# A nanobody against Roseivivax acylphosphatase

The surface covered by this nanobody (VHH) lay where a helix of Roseivivax acylphosphatase met the neighboring beta strands. The helix presented a mix of charged, polar and aliphatic side chains, while the strands were largely nonpolar. All structures and binding outcomes described here came from computational prediction, not from experiment.

Target sequence: MAEIAAKVTVRGKVQGVGYRAYVQEKAAGAHVRGWVRNAEDGSVEALLAGEALDIEKVVQEMRGGPSGAQVEDVQSAPASTDEARGCKDLVVRQ

Starting nanobody: QVQLVESGGGLVQAEGSLRLSCLVSGDGFNISSLGWYRQAPGKQREFVARILLLWFLEYADSVRGRFTISKDNSKKTLYLQMGSLQPEDTAVYYCRLNYRRDYWGQGTQVTVSS

This is the structural model for those sequences.
């Protein structure tokens, strides 16, 4: 199956709770590459690239989040795999 | 507790059309992956069509171009529009909802006569 990419935005109590490390762990287990970052508006933003089913597994984990998080909303939109260029795994950005 | 109820199956002549519905009760419809699977007598259950990531539509090669999956979040209903039906499409069709684990409906019979 072809590789695709999704841009995922997570809102709620999601920064300062280990969320980005959580996403890295789940993405590694699912063979999903890309990046994750804390956005200035308080959300966590991730670019996930891989097979659609693998990305789905990561997103389902992101809906729950780590034990300190309170996830209120998860948005998902198509993205280009070019946005994950140079990412061999899931990397934390600024 | 999540429950799924399929409807819309029946007997139809080859080249005909049917629309299947799957009504979901309980939580999770809007945030789940959703799909249709089918099982013919003596065969394993097989993938037909699904919605992943809330927007990514995927079809089995055998139905691509003939079947269309869609959903209505306000009605908590998943649809499968089946066109150009062939006898090989005869099966029990199952609705699937995945939100950390699988939920399945009881199935609806589709029979395509030649």
């Amino acid at each position: 199956m072809a590789e695709i990419a999704a841009k995922v935005t997570v809102r709620g109590k999601v920064q300062g709770v280990g969320y980005r490390a959580y996403v890295q762990e789940k993405a590694a287990g699912a063979h999903v590459r890309g990046w994750v970052r804390n956005a200035e508006d308080g959300s966590v933003e991730a670019l996930l690239a891989g097979e659609a089913l693998d990305i789905e597994k990561v997103v389902q984990e992101m809906r729950g989040g780590p034990s300190g998080a309170q996830v209120e909303d998860v948005q998902s939109a198509p993205a280009s795999t070019d946005e994950a260029r140079g990412c061999k795994d899931l990397v934390v950005r600024q | 507790q999540v429950q799924l109820v399929e409807s819309g199956g029946g007997l139809v002549q080859a080249e005909g059309s049917l629309r299947l519905s799957c009504l979901v009760s309980g939580d999770g419809f809007n945030i789940s992956s959703l799909g249709w699977y089918r099982q013919a007598p003596g065969k394993q259950r097989e993938f037909v069509a699904r919605i992943l990531l809330l927007w990514f539509l995927e079809y089995a090669d055998s139905v691509r171009g003939r079947f269309t999956i869609s959903k209505d979040n306000s009605k908590k209903t998943l649809y499968l529009q089946m066109g150009s039906l062939q006898p090989e499409d005869t099966a029990v069709y199952y609705c699937r909802l995945n939100y950390r684990r699988d939920y399945w409906g009881q199935g609806t019979q589709v029979t395509v006569s030649s």

Residues are numbered sequentially along each chain, without an antibody numbering scheme, and belong to the nanobody unless marked as the target's. Each design was built from, and compared with, the working design, meaning the best one up to that point.

## The CDR loops along the helix

The first design changed Arg100 to Lys in CDR3, where the arginine only grazed target Gln60, Glu61 and Gly64. The mutation was predicted to be harmless but no improvement, and was not kept. Lysine found no lasting partner, so trading one long cation for another probably mattered little at this loose edge.

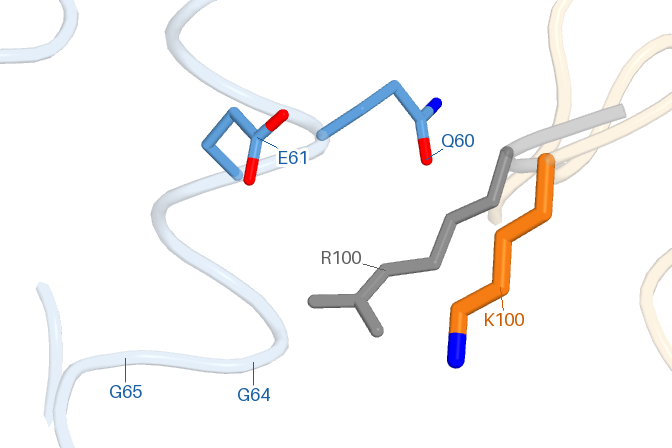
Arg100 to Lys near target Gln60, Glu61 and Gly64, with the old side chain gray, the new one orange and target residues blue. In every panel, a dashed line is a polar contact in that particular model; the description keeps to bonds found in a majority of the models.

Ser33 to His in CDR1 was combined with Leu52 to Met and Leu53 to Arg in CDR2. Ser33 had brushed target Glu56 and Gln60, and Leu52 had rested on target Ala52, Leu53 and Glu56. The nanobody's Leu53 had lain against target Ile55, Glu56 and Val59, with backbone hydrogen bonds to target Glu56 and Ser76. Predicted affinity decreased sharply, and the nanobody could not be placed reliably. Burying a charge at position 53 may have been costly, though no mutation was isolated.

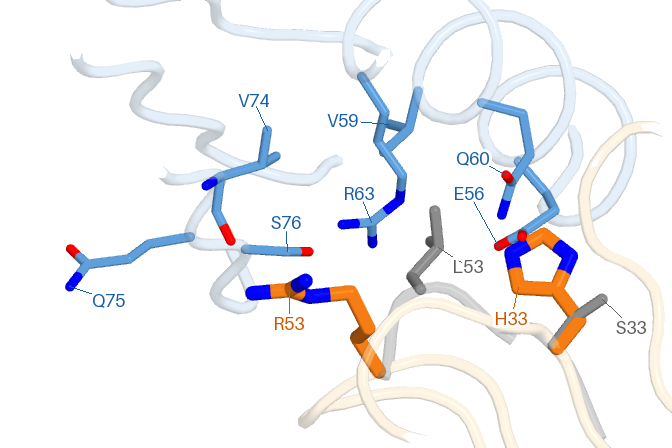
Leu53 to Arg and Ser33 to His, overlaid on the earlier pose near target Glu56, Val59 and Gln60.

Another design changed the same helix-facing leucines, Leu52 to Phe and Leu53 to Asn, along with Glu58 to Met, where the glutamate had skimmed target Met1. It was a far poorer predicted binder, with no dependable binding arrangement. Extra bulk at 52 or lost hydrophobic contact at 53 could each have contributed.

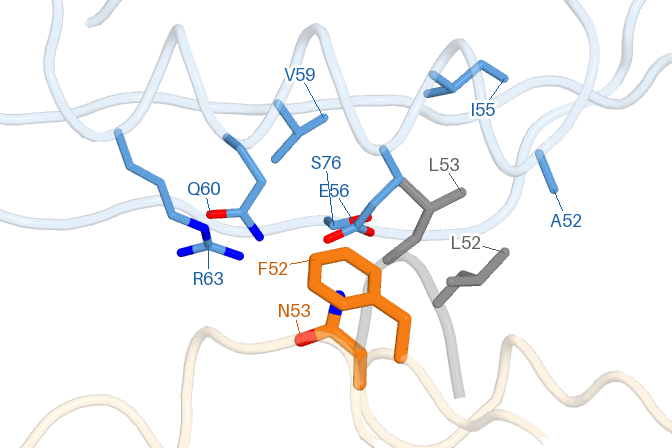
Leu53 to Asn and Leu52 to Phe, overlaid on the earlier pose near target Ala52, Ile55, Glu56 and Val59.

In CDR1, Ile31 to Ser replaced a residue that leaned on target Arg63 and formed a backbone hydrogen bond with it. This was computed to be favorable and entered the working design. Serine kept the bond and gave up the packing, which suggested that a small polar residue suited the arginine's surroundings better than a hydrophobic one.

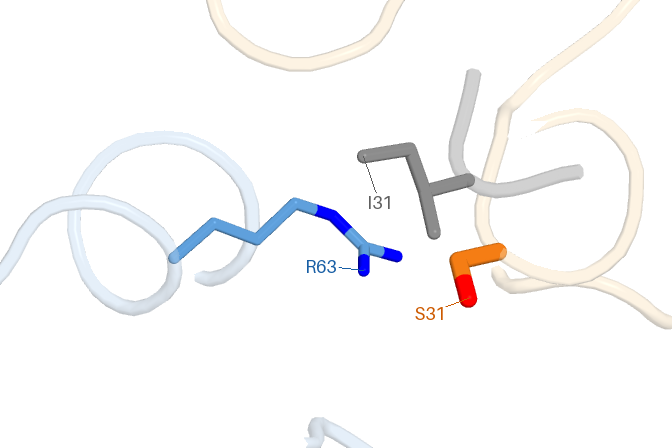
Ile31 to Ser beside target Arg63.

## CDR2 between the helix and the strands

Gly28 to Asn, Leu52 to Ile and Leu54 to Gly came together. Gly28 had no persistent contact, Leu52 covered target Ala52, Leu53 and Glu56, and Leu54 lightly touched target Arg63, Val74 and Ser76. The design outperformed the working design in silico, and all three mutations were carried forward. Ile52 kept the leucine's partners, while Asn28 and Gly54 made no stable contact. Trp55 gained target Ile4 but stopped packing against target Ser76, and the nanobody's Leu53 lost its backbone hydrogen bonds. Glycine may have let the loop settle differently, but the credit could not be divided.

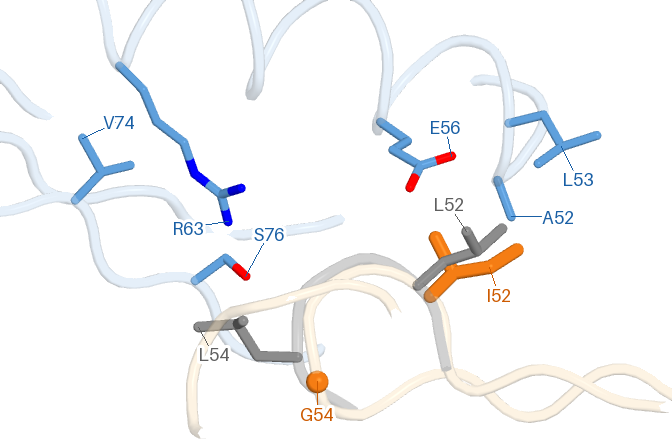
Leu52 to Ile and Leu54 to Gly, with target Ala52, Leu53, Glu56, Arg63, Val74 and Ser76.

Ile52 to Tyr put a ring where isoleucine met target Ala52, Leu53 and Glu56. The change was predicted to be harmful and was dropped. Tyrosine lost target Ala52, and Arg50 came away from target Leu53, although the backbone bonds from position 53 returned. The ring was probably too bulky for a spot that accommodated aliphatic side chains.

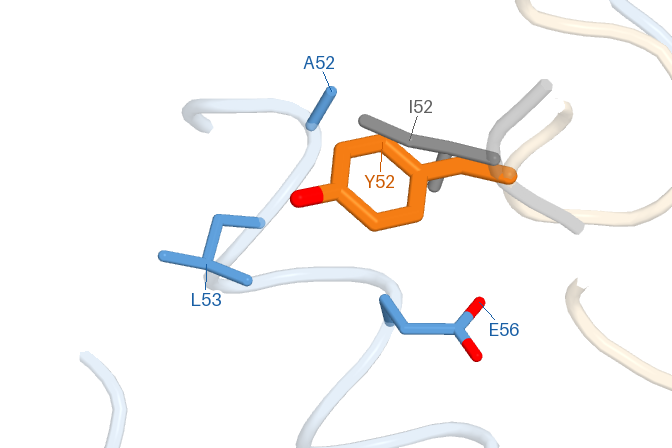
Ile52 to Tyr near target Ala52, Leu53 and Glu56.

Leu53 to Pro altered the nanobody residue now resting on target Glu56 and Val59. It was computed to be strongly unfavorable, and no trustworthy complex emerged. Proline shortens the side chain and constrains the backbone, so it probably cost both hydrophobic contact and loop shape.

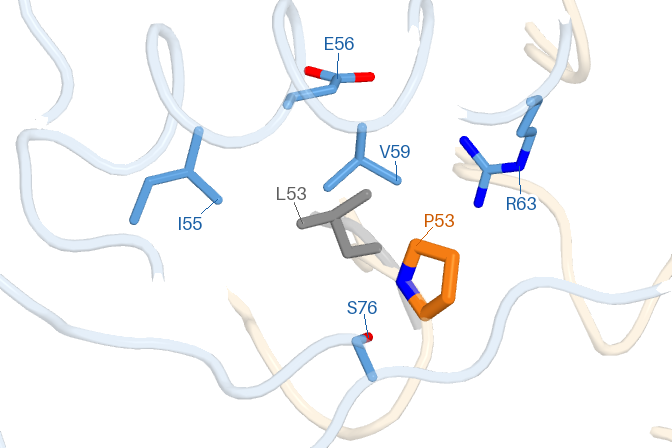
Leu53 to Pro near target Ile55, Glu56 and Val59.

Arg50 to Glu, Ile52 to Asp and Trp55 to Ile were made together. Arg50 had lain against target Leu53, with Ile52 alongside on the helix. Trp55 had spread over target Ile4, Ala6, Ala77 and Pro78 and hydrogen bonded to target Ser76. Predicted affinity fell steeply, and the binding mode became uncertain. New acids near target Glu56 and removal of the large ring were both plausible causes.

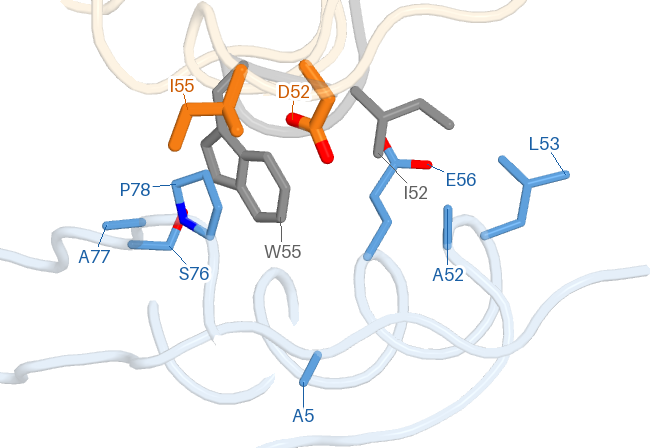
Trp55 to Ile and Ile52 to Asp, overlaid on the earlier pose near target Leu53, Glu56, Ala77 and Pro78.

The next design carried Ser31 to Thr, Leu53 to Phe and Arg100 to Gln. Ser31 had bonded through its backbone to target Arg63, and Leu53 had covered target Glu56 and Val59. Arg100 by now lay along target Arg63, with a backbone hydrogen bond to target Gln60. The combination badly underperformed in silico. Thr31 added a hydrogen bond to target Arg63, but Gln100 retained only its backbone bond. Phe53 traded target Val59 for Ile55, and Trp55 lost target Ile4. The larger ring may have displaced CDR2, although the other mutations could have shared the blame.

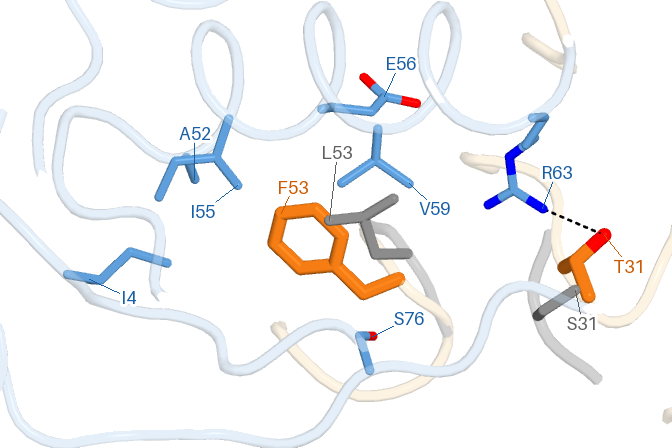
Leu53 to Phe and Ser31 to Thr, with target Ile55, Glu56, Val59 and Arg63.

Arg50 to Phe was tried alone, at the position contacting target Leu53. The result was a much poorer predicted binder. Phenylalanine failed to hold that contact, and a new hydrogen bond from Tyr99 to target Arg63 did not compensate. Arginine's reach, and perhaps its charge near an acidic helix, seemed to matter more than hydrophobicity.

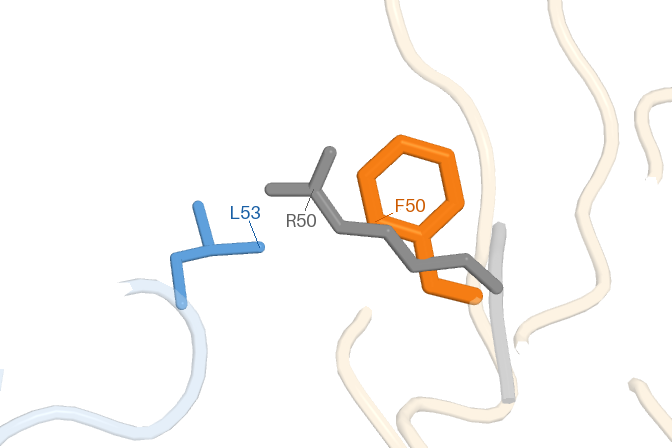
Arg50 to Phe beside target Leu53.

Trp55 to Gln replaced the indole that spanned the target's strands and bonded to target Ser76. It was predicted to be very harmful. Glutamine touched only target Pro78 and did not reproduce the hydrogen bond. This surface apparently needed a broad ring, for which a flexible amide was no substitute.

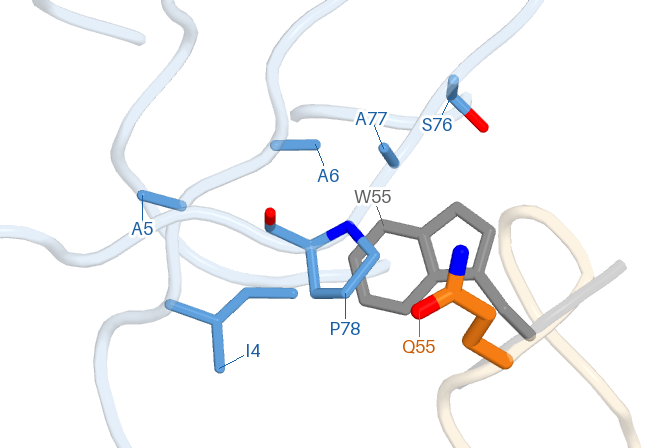
Trp55 to Gln over target Ile4, Ala6, Ser76, Ala77 and Pro78.

## CDR3 and the polar face of the helix

Asn98 to Tyr changed a CDR3 residue that hydrogen bonded to target Gln60. Predicted affinity increased, and the mutation joined the working design. Tyrosine lay against target Glu56 and Gln60 and bonded to the latter through the backbone. The gain probably came from covering the nonpolar stems of those polar side chains.

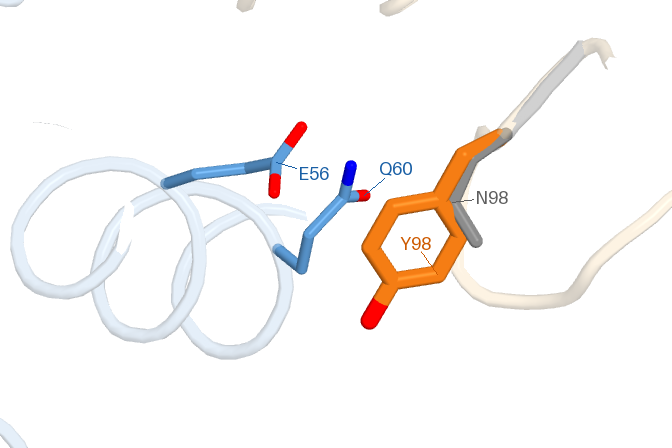
Asn98 to Tyr against target Glu56 and Gln60.

Glu58 to Asp, Tyr98 to Leu and Arg100 to Lys followed. Glu58 had rested on target Met1, Tyr98 on target Glu56 and Gln60, and Arg100 on target Gln60 and Arg63. The design performed about equally in silico and was not adopted. Asp58 lost its contact and Leu98 kept the packing without the backbone bond. Lys100 preserved the arginine's interactions, and Tyr99 gained a hydrogen bond to target Arg63. Unless opposing effects cancelled, position 98 needed hydrophobic coverage more than a ring specifically.

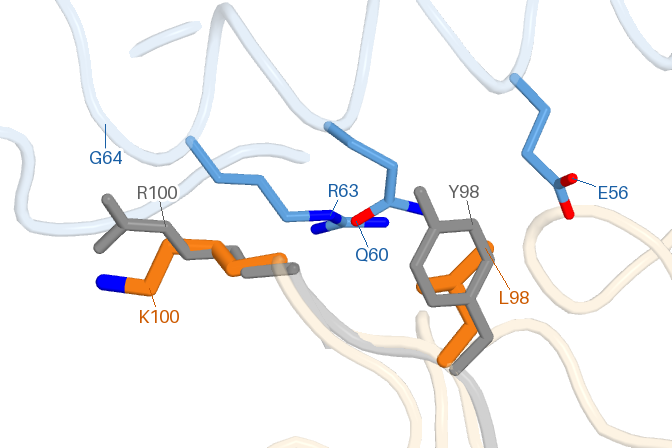
Tyr98 to Leu and Arg100 to Lys, with target Glu56, Gln60 and Arg63.

Ser33 to Val, Arg50 to Phe and Tyr99 to Leu replaced a hydrogen bond partner of target Glu56 and the residues resting on target Leu53 and Arg63, respectively. The set was computed to be highly unfavorable. Val33 made nonpolar contact with target Leu53 and Glu56, Phe50 scarcely reached target Leu53, and Leu99 shifted to target Gln60. Target Arg63 also lost the Ser31 backbone bond and its contact with Arg100. Because Phe50 had already been predicted to be very harmful alone, the other mutations could not be judged.

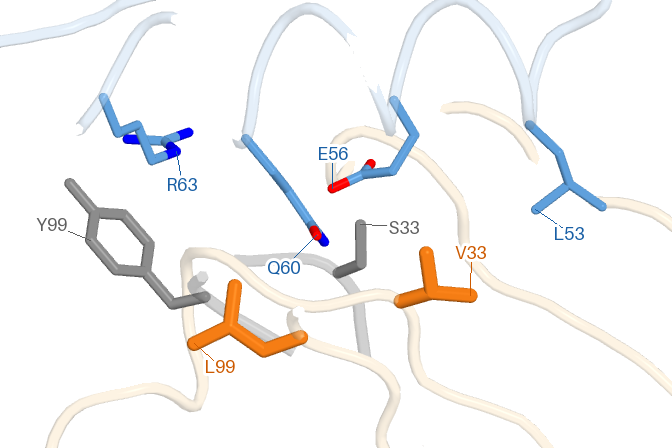
Ser33 to Val and Tyr99 to Leu, with target Leu53, Glu56, Gln60 and Arg63.

## Aromatic residues of CDR2 and CDR3

Phe56 to Ile changed the CDR2 residue bridging target Ile4 and Ala52. Predicted affinity dropped greatly. Isoleucine kept both partners and nearby residues gained some helix contact, but Trp55 lost its hydrogen bond to target Ser76. The phenyl ring may have helped position the tryptophan, though the contacts did not fully explain so large a loss.

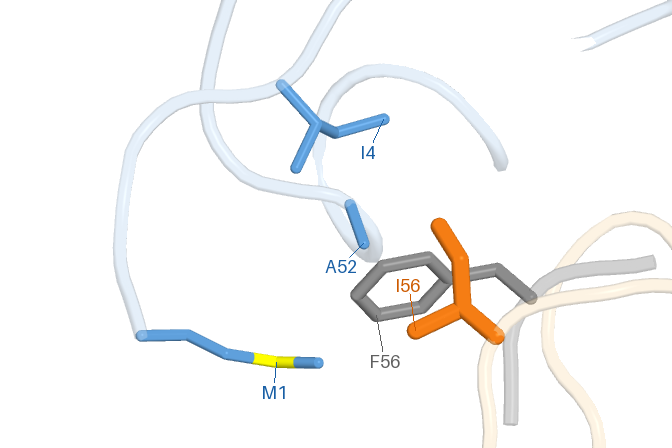
Phe56 to Ile among target Met1, Ile4 and Ala52.

Tyr99 to Met swapped the ring lying against target Arg63 for a flexible chain. This design fell far behind in silico. Methionine only brushed target Gln60 and Arg63. The backbone bonds from Tyr98 and Arg100 to target Gln60 disappeared, and Ser31 bonded to target Arg63 in a different way. An aromatic face against the arginine had probably steadied CDR3.

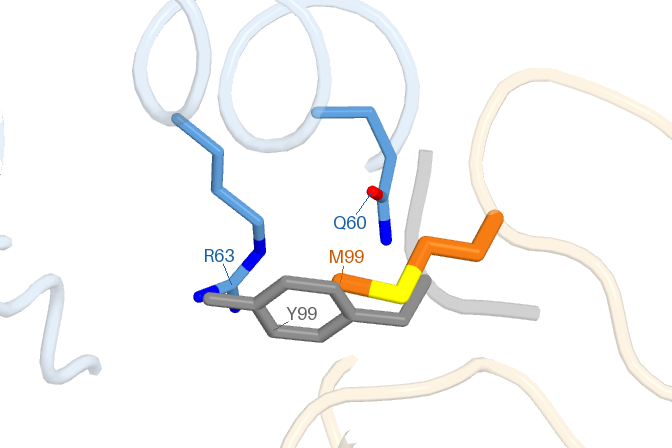
Tyr99 to Met near target Gln60 and Arg63.

Phe56 to Leu revisited the position between target Ile4 and Ala52. It gave a poorer predicted binder, though less severely than isoleucine had. Leucine made only glancing contact with both, and Trp55 lost target Ile4. Each aliphatic replacement had thus disturbed the tryptophan, consistent with a supporting role for the ring.

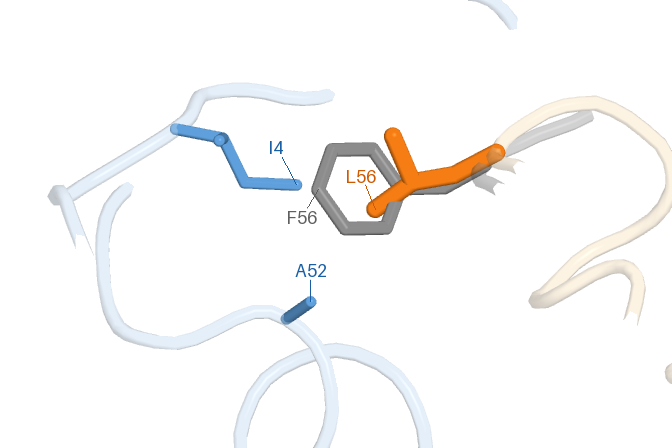
Phe56 to Leu between target Ile4 and Ala52.

Leu53 to Glu, Trp55 to Phe and Tyr99 to Pro changed the residues covering target Glu56 and Val59, the target's strands, and target Arg63, respectively. Together they were predicted to be severely harmful. Glu53 formed a salt bridge with target Arg63 and a hydrogen bond to target Ser76, but sat close to the like charge of target Glu56. Phe55 lost target Ile4, Ala6 and the indole's hydrogen bond, while Pro99 held no contact. Repulsion and lost aromatic coverage probably outweighed the new polar interactions.

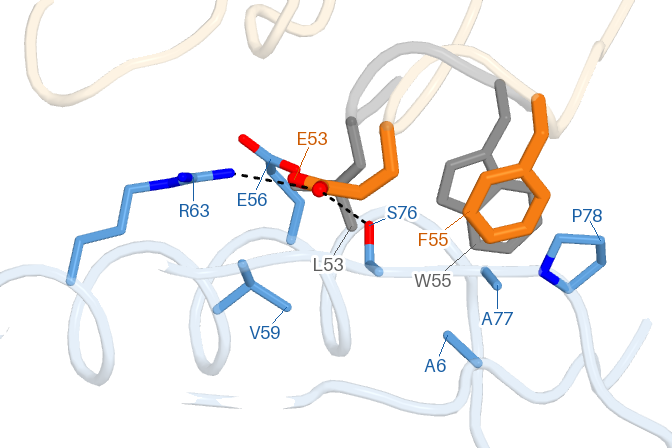
Trp55 to Phe and Leu53 to Glu, with target Ala6, Glu56, Arg63, Ser76 and Pro78.

## The assembled interface

The best design overall carried Gly28 to Asn, Ile31 to Ser, Leu52 to Ile, Leu54 to Gly and Asn98 to Tyr. It was a far better predicted binder than the starting nanobody, and its interface was modelled with confidence.

Final nanobody: QVQLVESGGGLVQAEGSLRLSCLVSGDNFNSSSLGWYRQAPGKQREFVARIILGWFLEYADSVRGRFTISKDNSKKTLYLQMGSLQPEDTAVYYCRLYYRRDYWGQGTQVTVSS

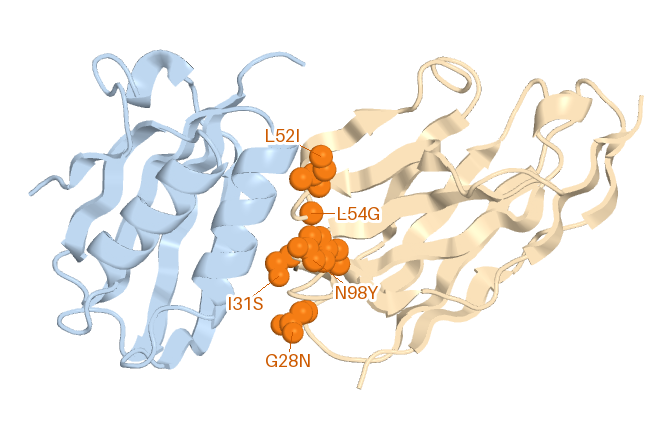
The final complex, with the target pale blue, the nanobody pale orange and side chains differing from the start as orange spheres.

## What the target wants from a binder

On the strands, the predictions favored Trp55, covering the nonpolar surface and bonding to target Ser76, with Phe56 beside it against target Ile4 and Ala52. On the helix around target Leu53, Glu56 and Val59, they favored a long Arg50, a medium aliphatic residue at 52 and leucine at 53. Around target Gln60 and Arg63, they favored a small Ser31, an aromatic Tyr99 and a sizeable hydrophobic residue at 98, with tyrosine best supported. Position 100 accepted arginine or lysine.

The predictions argued against smaller replacements for the aromatic residues at 55, 56 and 99, rings at 50 or 52, and proline at 53. Charged, polar or bulkier residues at 53 and acids near target Glu56 also looked risky, although they were only tried alongside other mutations.